The starting design is a 69-residue minibinder that lays its strands and nearby loops against a bacterial PemK/MazF family toxin from a type II toxin-antitoxin system.

Target: MPAKPRRGEVVLVPFPFADLTATKVRPALILSSALYHRTEPDLIVAAITSHVNAHQGPTDYLLQEWQQAGLVAPSLVKVSLATLEPGLVRHRLGHLAARDLREVERKLKLALEL

Starting design: ENENIEVVPMNSDGVYVLWIFERDKETGEFVPSRYINVGGLPEPPTEESVKEAKEIAEKYGVDYEEFLR

Modelled complex:
Amino acid sequence: MPAKPRRGEVVLVPFPFADLTATKVRPALILSSALYHRTEPDLIVAAITSHVNAHQGPTDYLLQEWQQAGLVAPSLVKVSLATLEPGLVRHRLGHLAARDLREVERKLKLALEL
Amino acid sequence: ENENIEVVPMNSDGVYVLWIFERDKETGEFVPSRYINVGGLPEPPTEESVKEAKEIAEKYGVDYEEFLR
Repeated sequence: MPAKPRRGEVVLVPFPFADLTATKVRPALILSSALYHRTEPDLIVAAITSHVNAHQGPTDYLLQEWQQAGLVAPSLVKVSLATLEPGLVRHRLGHLAARDLREVERKLKLALEL
Repeated sequence: ENENIEVVPMNSDGVYVLWIFERDKETGEFVPSRYINVGGLPEPPTEESVKEAKEIAEKYGVDYEEFLR
């Protein structure tokens, strides 16, 4: 069994989420921690979208280093969280730069009032 | 056809690329090798890239018409 993707990794997952018949994939960010991965069967992910100019809410984060993350276009992370079976991860693309991950964490705290 | 290559059509947010993954011989895991621009990126696709995408899709059993929907 392949190891679960780690927090900060960018992966391709089925879209729509949880649609086992989906033939399309989209990029997503792994948010769940190593502790979570050792104690729970699933992953927690956030959506990544290239629709960066359409609408940007206060909890969205525009990636500074999208190319380093393995993405093909300027992209933002939305705090649109989902749980996902690890077996549904199609492929791994890359990893967020540390400063991008810290800012995503700040947006997540803002969205959850933590 | 090649068990060390995996071709993944990505149609997300109006971006159309054909990802090419290669198996890492040390880990056995597929890692990204390159992608082929088919549309929706700031750079327009070329005739050559679209032709290559169609050839690779056929070779690896990707339904090209479904990928574009």

The binder's Trp19 and Phe21 cover a hydrophobic patch around target Leu12 and Leu93, while its Tyr35 and Leu41 rest against target Val72. Its first strand runs past target Val25, leading to a loop where Asp13 forms a salt bridge with target Arg26. All structures and binding effects here are computed, not measured. Each variant mutates the baseline, the best design so far.

Problem: What does the loop mutation E29P do?

Solution: Predicted binding is about the same, so the baseline stays. Glu29 only grazes target Pro2 and Arg92, and proline makes no lasting contact, so there seems little to lose.

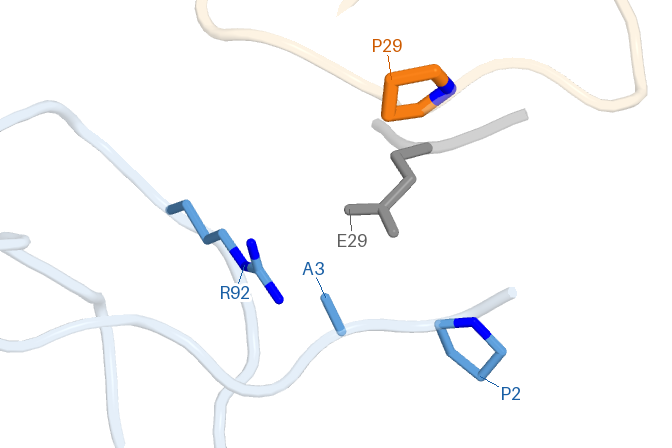
E29P near target Pro2 and Arg92, with the old side chain gray, the new one orange and target residues blue. In every panel, a dashed line is a polar contact in that particular model; the text follows the consensus of the predictions, so the two can differ.

Problem: How do S12Y and V15L, in the first and second strands, fare with E29D?

Solution: This variant is expected to be a stronger binder and becomes the baseline. Tyr12 extends serine's contact with target Arg26 to Pro27. Leu15 settles against target Ser50 and Ala73, where valine hardly reached the surface, while Asp29 remains peripheral. Added packing may help, but no mutation can be credited alone.

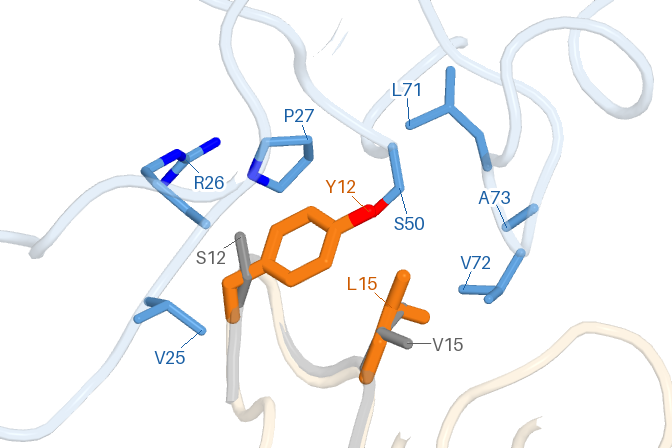
S12Y and V15L beside target Arg26, Pro27, Ser50 and Ala73.

Problem: What follows from F21Y, Y35I and P42E?

Solution: A much weaker binder is expected. Tyr21, in the second strand, keeps target His91 but loses Leu93. Ile35 still meets target Val72, while Glu42 gives up proline's contact with target Ala73. Adding polar groups at hydrophobic contacts may be the cost.

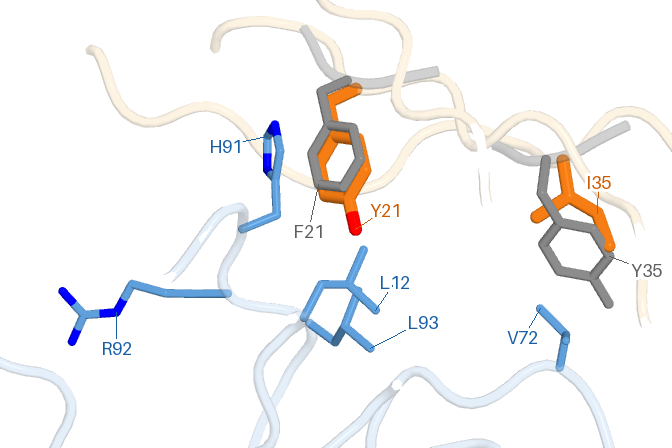
F21Y and Y35I with target Val72, His91 and Leu93.

Problem: Suppose first-strand P9R accompanies the loop mutation L41A?

Solution: Expected binding is far weaker. Pro9 only brushes target Val25, whereas Leu41 covers target Val72, which alanine may be too short to reach. The variant cannot be placed reliably, so its new contacts are unknown.

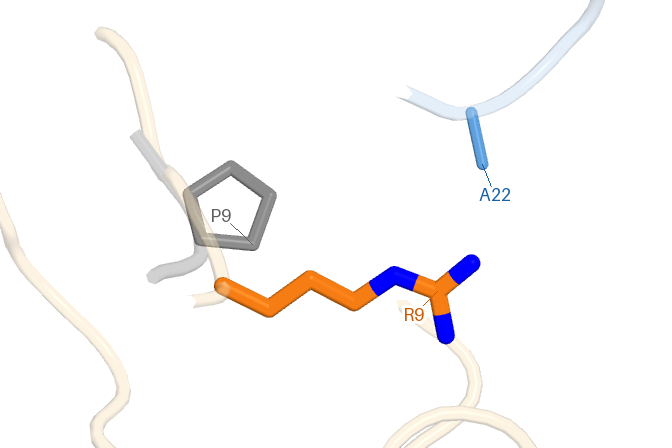
P9R near target Ala22.

Problem: What about P9K, F21I and, at the binder's end, R69E?

Solution: The result is expected to be a much weaker binder, with no dependable placement. It removes the ring lying against target His91 and Leu93, and adds a charge near target Val25. Arg69 bonds to target Lys24 through its backbone, so its side chain's role is unclear.

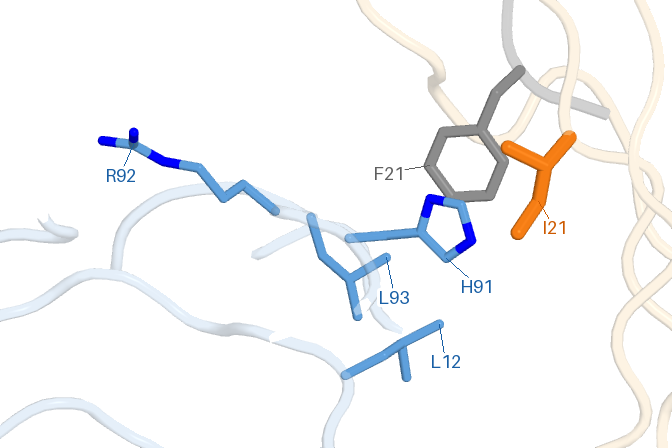
F21I facing target Leu12, His91 and Leu93.

Problem: What does F21R do alone?

Solution: It is expected to make a far weaker binder. Arginine hydrogen-bonds to the backbone of target Arg92 but abandons phenylalanine's packing against His91 and Leu93. Binder Met10, Pro32 and Leu41 lose contacts too. A polar bond apparently cannot replace a ring on this greasy patch.

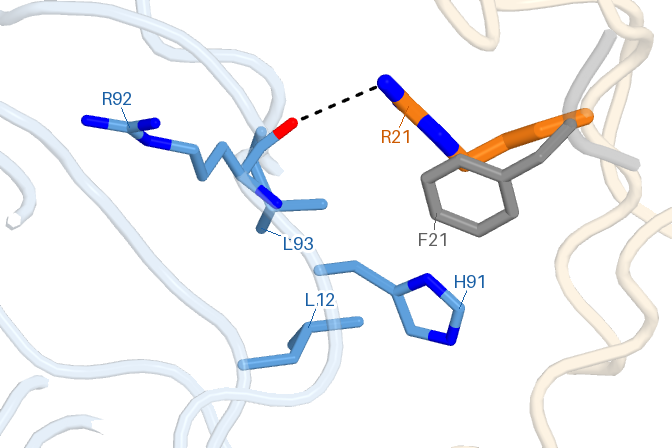
F21R with target His91, Arg92 and Leu93.

Problem: How does D13N fare with F21A?

Solution: Predicted binding falls sharply, and no pose is trustworthy. Asp13 pairs with target Arg26 and hydrogen-bonds to Thr49 and the Ser50 backbone. Asparagine keeps its shape without its charge, while Ala21 lacks the ring. Either loss could be responsible.

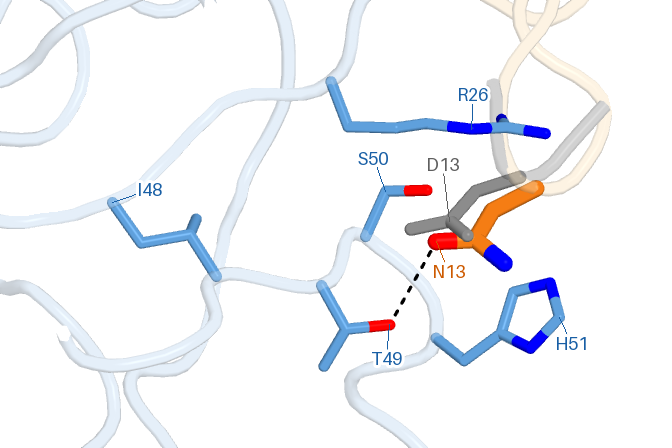
D13N among target Arg26, Thr49, Ser50 and His51.

Problem: What happens with second-strand V17I and R69Q?

Solution: We expect a weaker binder. Ile17 reaches target Val72, which valine did not steadily touch, but binder Met10 loses that same residue. Gln69 preserves the backbone bond to target Lys24. These contacts do not clearly explain the decline.

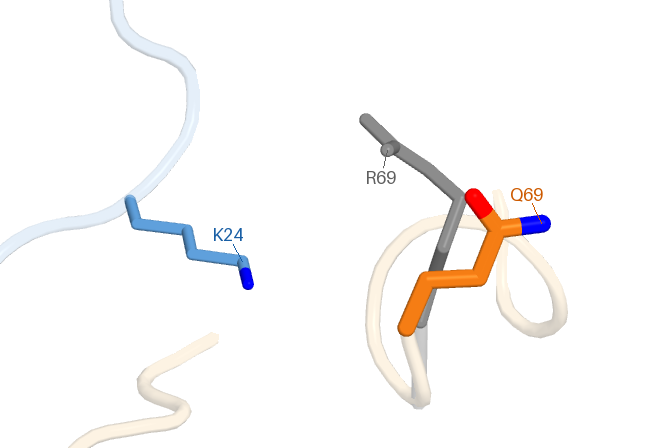
R69Q beside target Lys24.

Problem: Where do E6A, D13Y and R69K take the design?

Solution: They are expected to give a much weaker binder, whose position is uncertain. Ala6 cannot make glutamate's hydrogen bond to target His91, and bulky, neutral Tyr13 cannot form a salt bridge with target Arg26. Lys69 is chemically the mildest change.

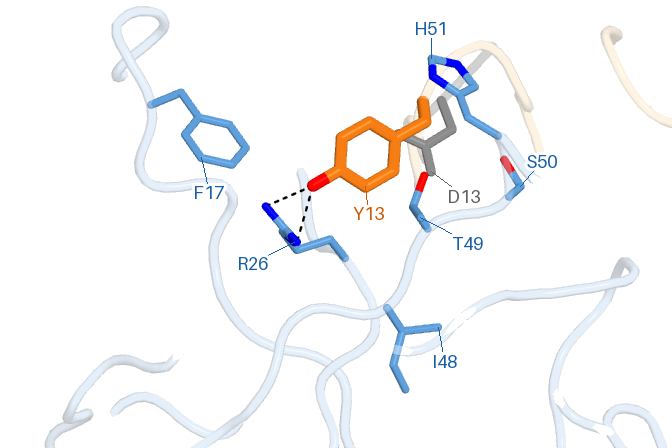
D13Y with target Phe17, Arg26, Thr49 and His51.

Problem: What about D13G by itself?

Solution: This variant is expected to be a far weaker binder, with no credible pose. Glycine removes the carboxylate that engages target Arg26, Thr49 and Ser50, and may loosen the loop. Since nothing else changes, Asp13 appears to be an anchor.

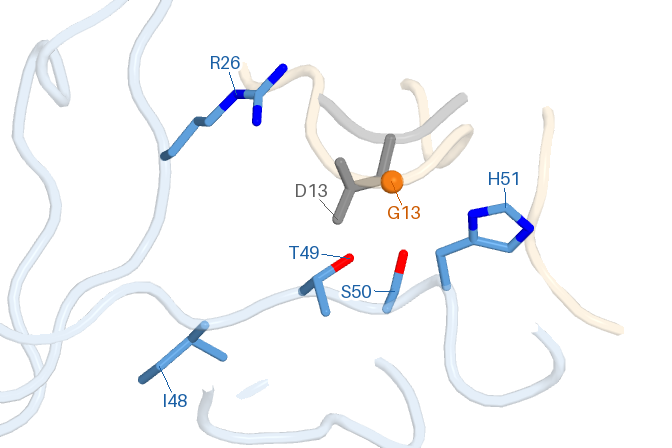
D13G next to target Arg26, Thr49 and Ser50.

Problem: How does Y12Q compare?

Solution: A weaker binder is expected. Glutamine keeps target Pro27 and gains hydrogen bonds to Ser50 and Ser75, but leaves Arg26, against which tyrosine lay. The new bonds apparently do not compensate, perhaps because exposed polar groups are already satisfied by water.

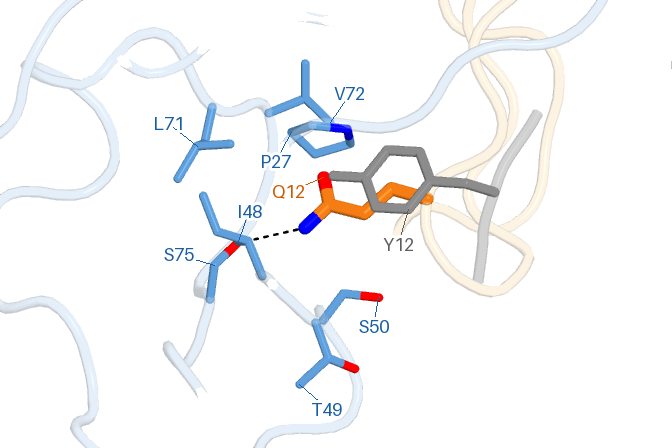
Y12Q near target Pro27, Ser50 and Ser75.

Problem: What does P32V do in the third strand?

Solution: It is expected to yield a stronger binder, and is carried forward. Valine keeps proline's contact with target Leu93 and adds a backbone hydrogen bond with Arg92. Proline has no amide hydrogen to donate, so valine probably lets the strands pair better. Binder Glu6 also gains a salt bridge with target Arg90, although Met10 and Tyr12 shed some packing.

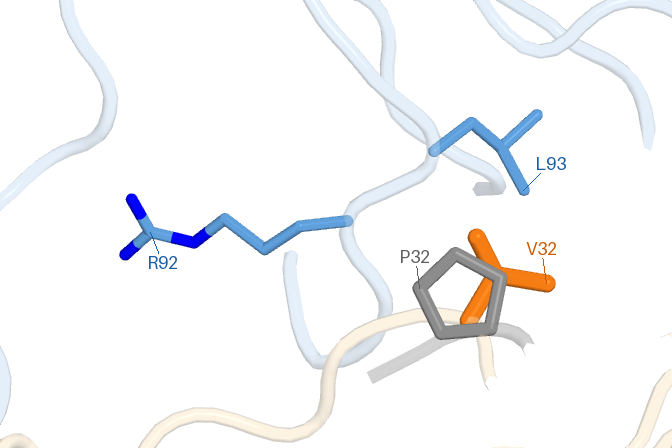
P32V alongside target Arg92 and Leu93.

Problem: What comes of Y12V, third-strand V31F and P42A?

Solution: Expected binding weakens. Val12 still touches target Arg26 but lacks tyrosine's hydrogen bond to it. Phe31 finds no steady partner where valine skimmed target Arg92, and Ala42 loses target Ala73. These losses cannot be weighed separately.

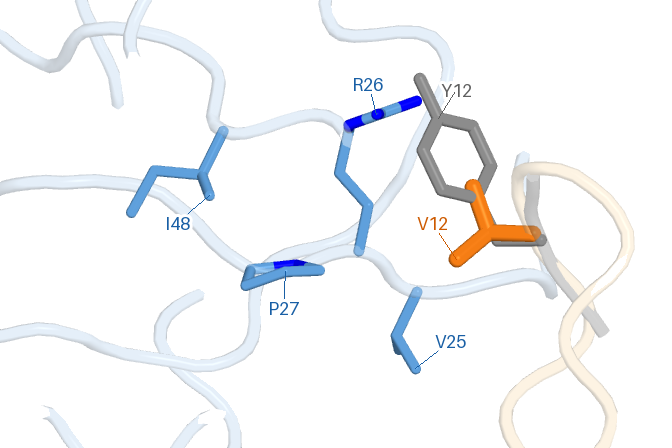
Y12V with target Val25, Arg26 and Pro27.

Problem: And D29R, third-strand F30R and L41G together?

Solution: The prediction is a much weaker binder. Arg29 loses the salt bridge that aspartate now makes with target Arg92. Arg30 meets target His91, but the backbone bonds from binder positions 30 and 32 to target Arg92 disappear. Gly41 leaves target Val72. Charge repulsion may help pry the strands apart.

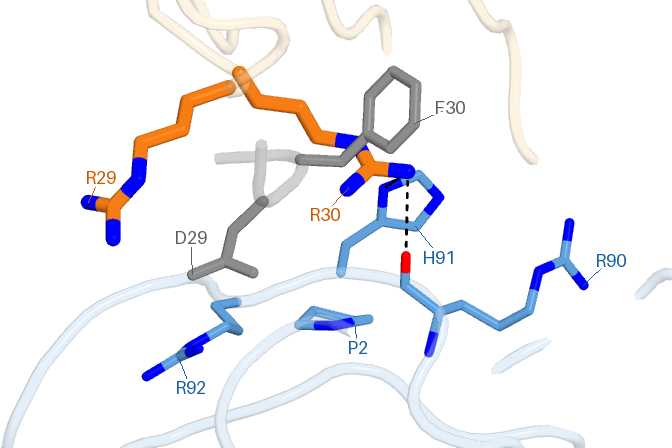
F30R and D29R facing target Arg90, His91 and Arg92.

Problem: How do L15F and Y35S fare?

Solution: They are expected to make a far weaker binder, without a reliable pose. Phenylalanine may crowd leucine's place against target Ser50 and Ala73, while serine removes the ring covering target Val72.

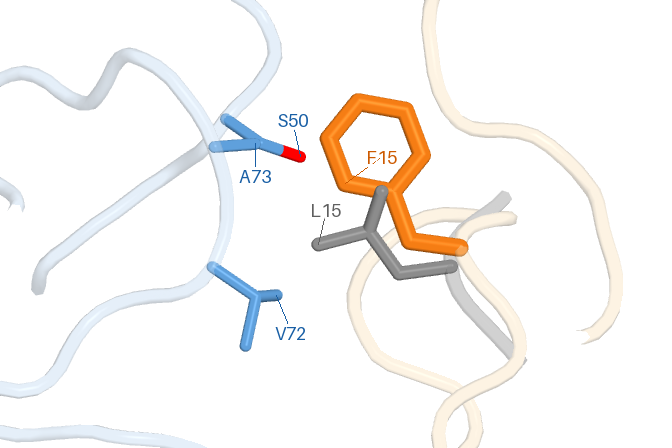
L15F beside target Ser50, Val72 and Ala73.

Problem: What results from Y12S with D29P?

Solution: A stronger binder is expected, and both mutations enter the baseline. Ser12 trades tyrosine's contacts with target Arg26 for a hydrogen bond to the Val25 backbone, and binder Asp13 regains its salt bridge with Arg26. Pro29 gives up aspartate's salt bridge but nestles against target Pro2 and Arg92. Proline made little difference earlier, so either serine or the changed surroundings may matter.

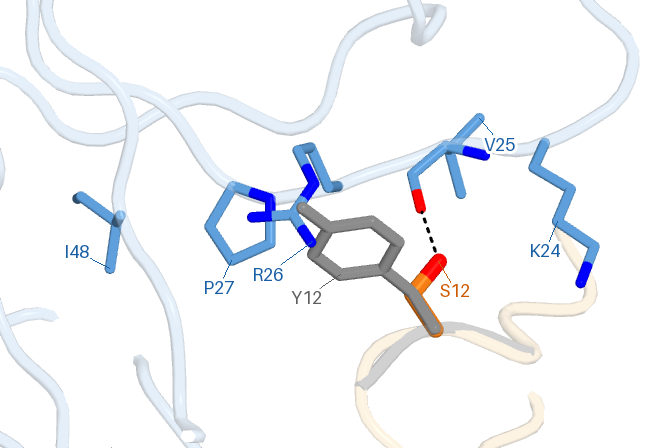
Y12S near target Val25 and Arg26.

Problem: What about first-strand M10W with D13E and F21Y?

Solution: Predicted binding is much weaker, and the placement is unresolved. Tryptophan adds bulk where methionine meets target Val25, and Tyr21 brings a hydroxyl toward the target's leucines. Glu13 keeps the charge but may overshoot aspartate's partners, target Arg26 and Thr49. The causes remain entangled.

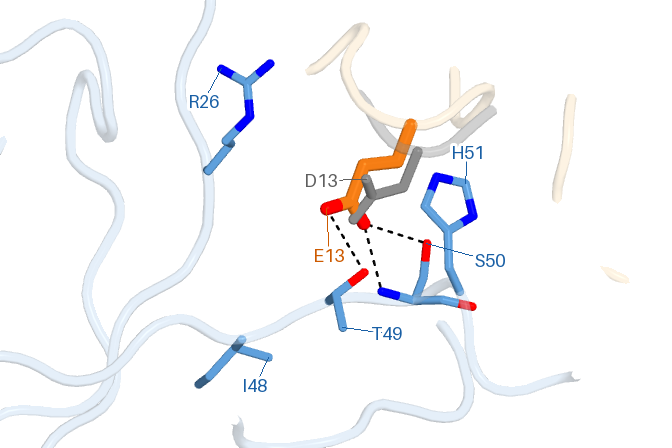
D13E among target Arg26, Thr49 and Ser50.

Problem: What do first-strand V8L and L15M do?

Solution: The variant is expected to be a far weaker binder. Leu8 keeps target Val25 and His91 but exchanges Leu12 for Arg90. Met15 holds target Ser50 and loses Ala73. Binder Asn11 and Ser12 also lose hydrogen bonds, suggesting that the first strand shifts.

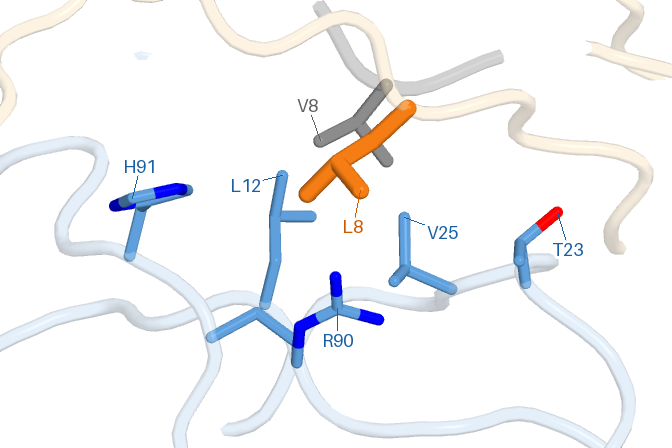
V8L with target Leu12, Val25, Arg90 and His91.

The best design carries V15L, E29P and P32V, with Ser12 restored. It has a confidently modelled interface and is expected to be a much stronger binder than the starting design.

Final design: ENENIEVVPMNSDGLYVLWIFERDKETGPFVVSRYINVGGLPEPPTEESVKEAKEIAEKYGVDYEEFLR

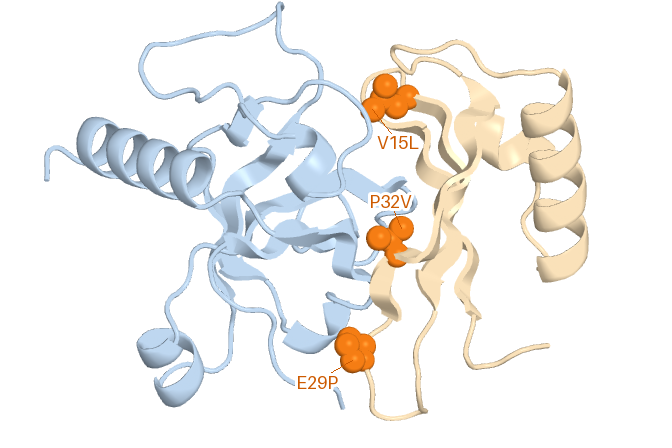
The final complex, with the target pale blue, the binder pale orange and side chains differing from the start as orange spheres.

The predictions favor two anchors on the binder: a short, acidic Asp13 for target Arg26, Thr49 and Ser50, and an aromatic Phe21, beside Trp19, for target Leu12, His91 and Leu93. They also favor a third strand that pairs with the backbone of target Arg92, with valine preferred to proline at binder position 32.

With less certainty, since these positions change only in combinations, they favor closely fitting hydrophobic residues on the binder: Val8 against target Leu12 and Val25, Leu15 against target Ala73, and Tyr35 and Leu41 over target Val72. Small Ser12 and loop Pro29 work well together in the models. The predictions argue against stripping Asp13 of its side chain or putting a charge at binder position 21, and more tentatively against facing target Arg92 with arginines or trading fitted packing for polar bonds.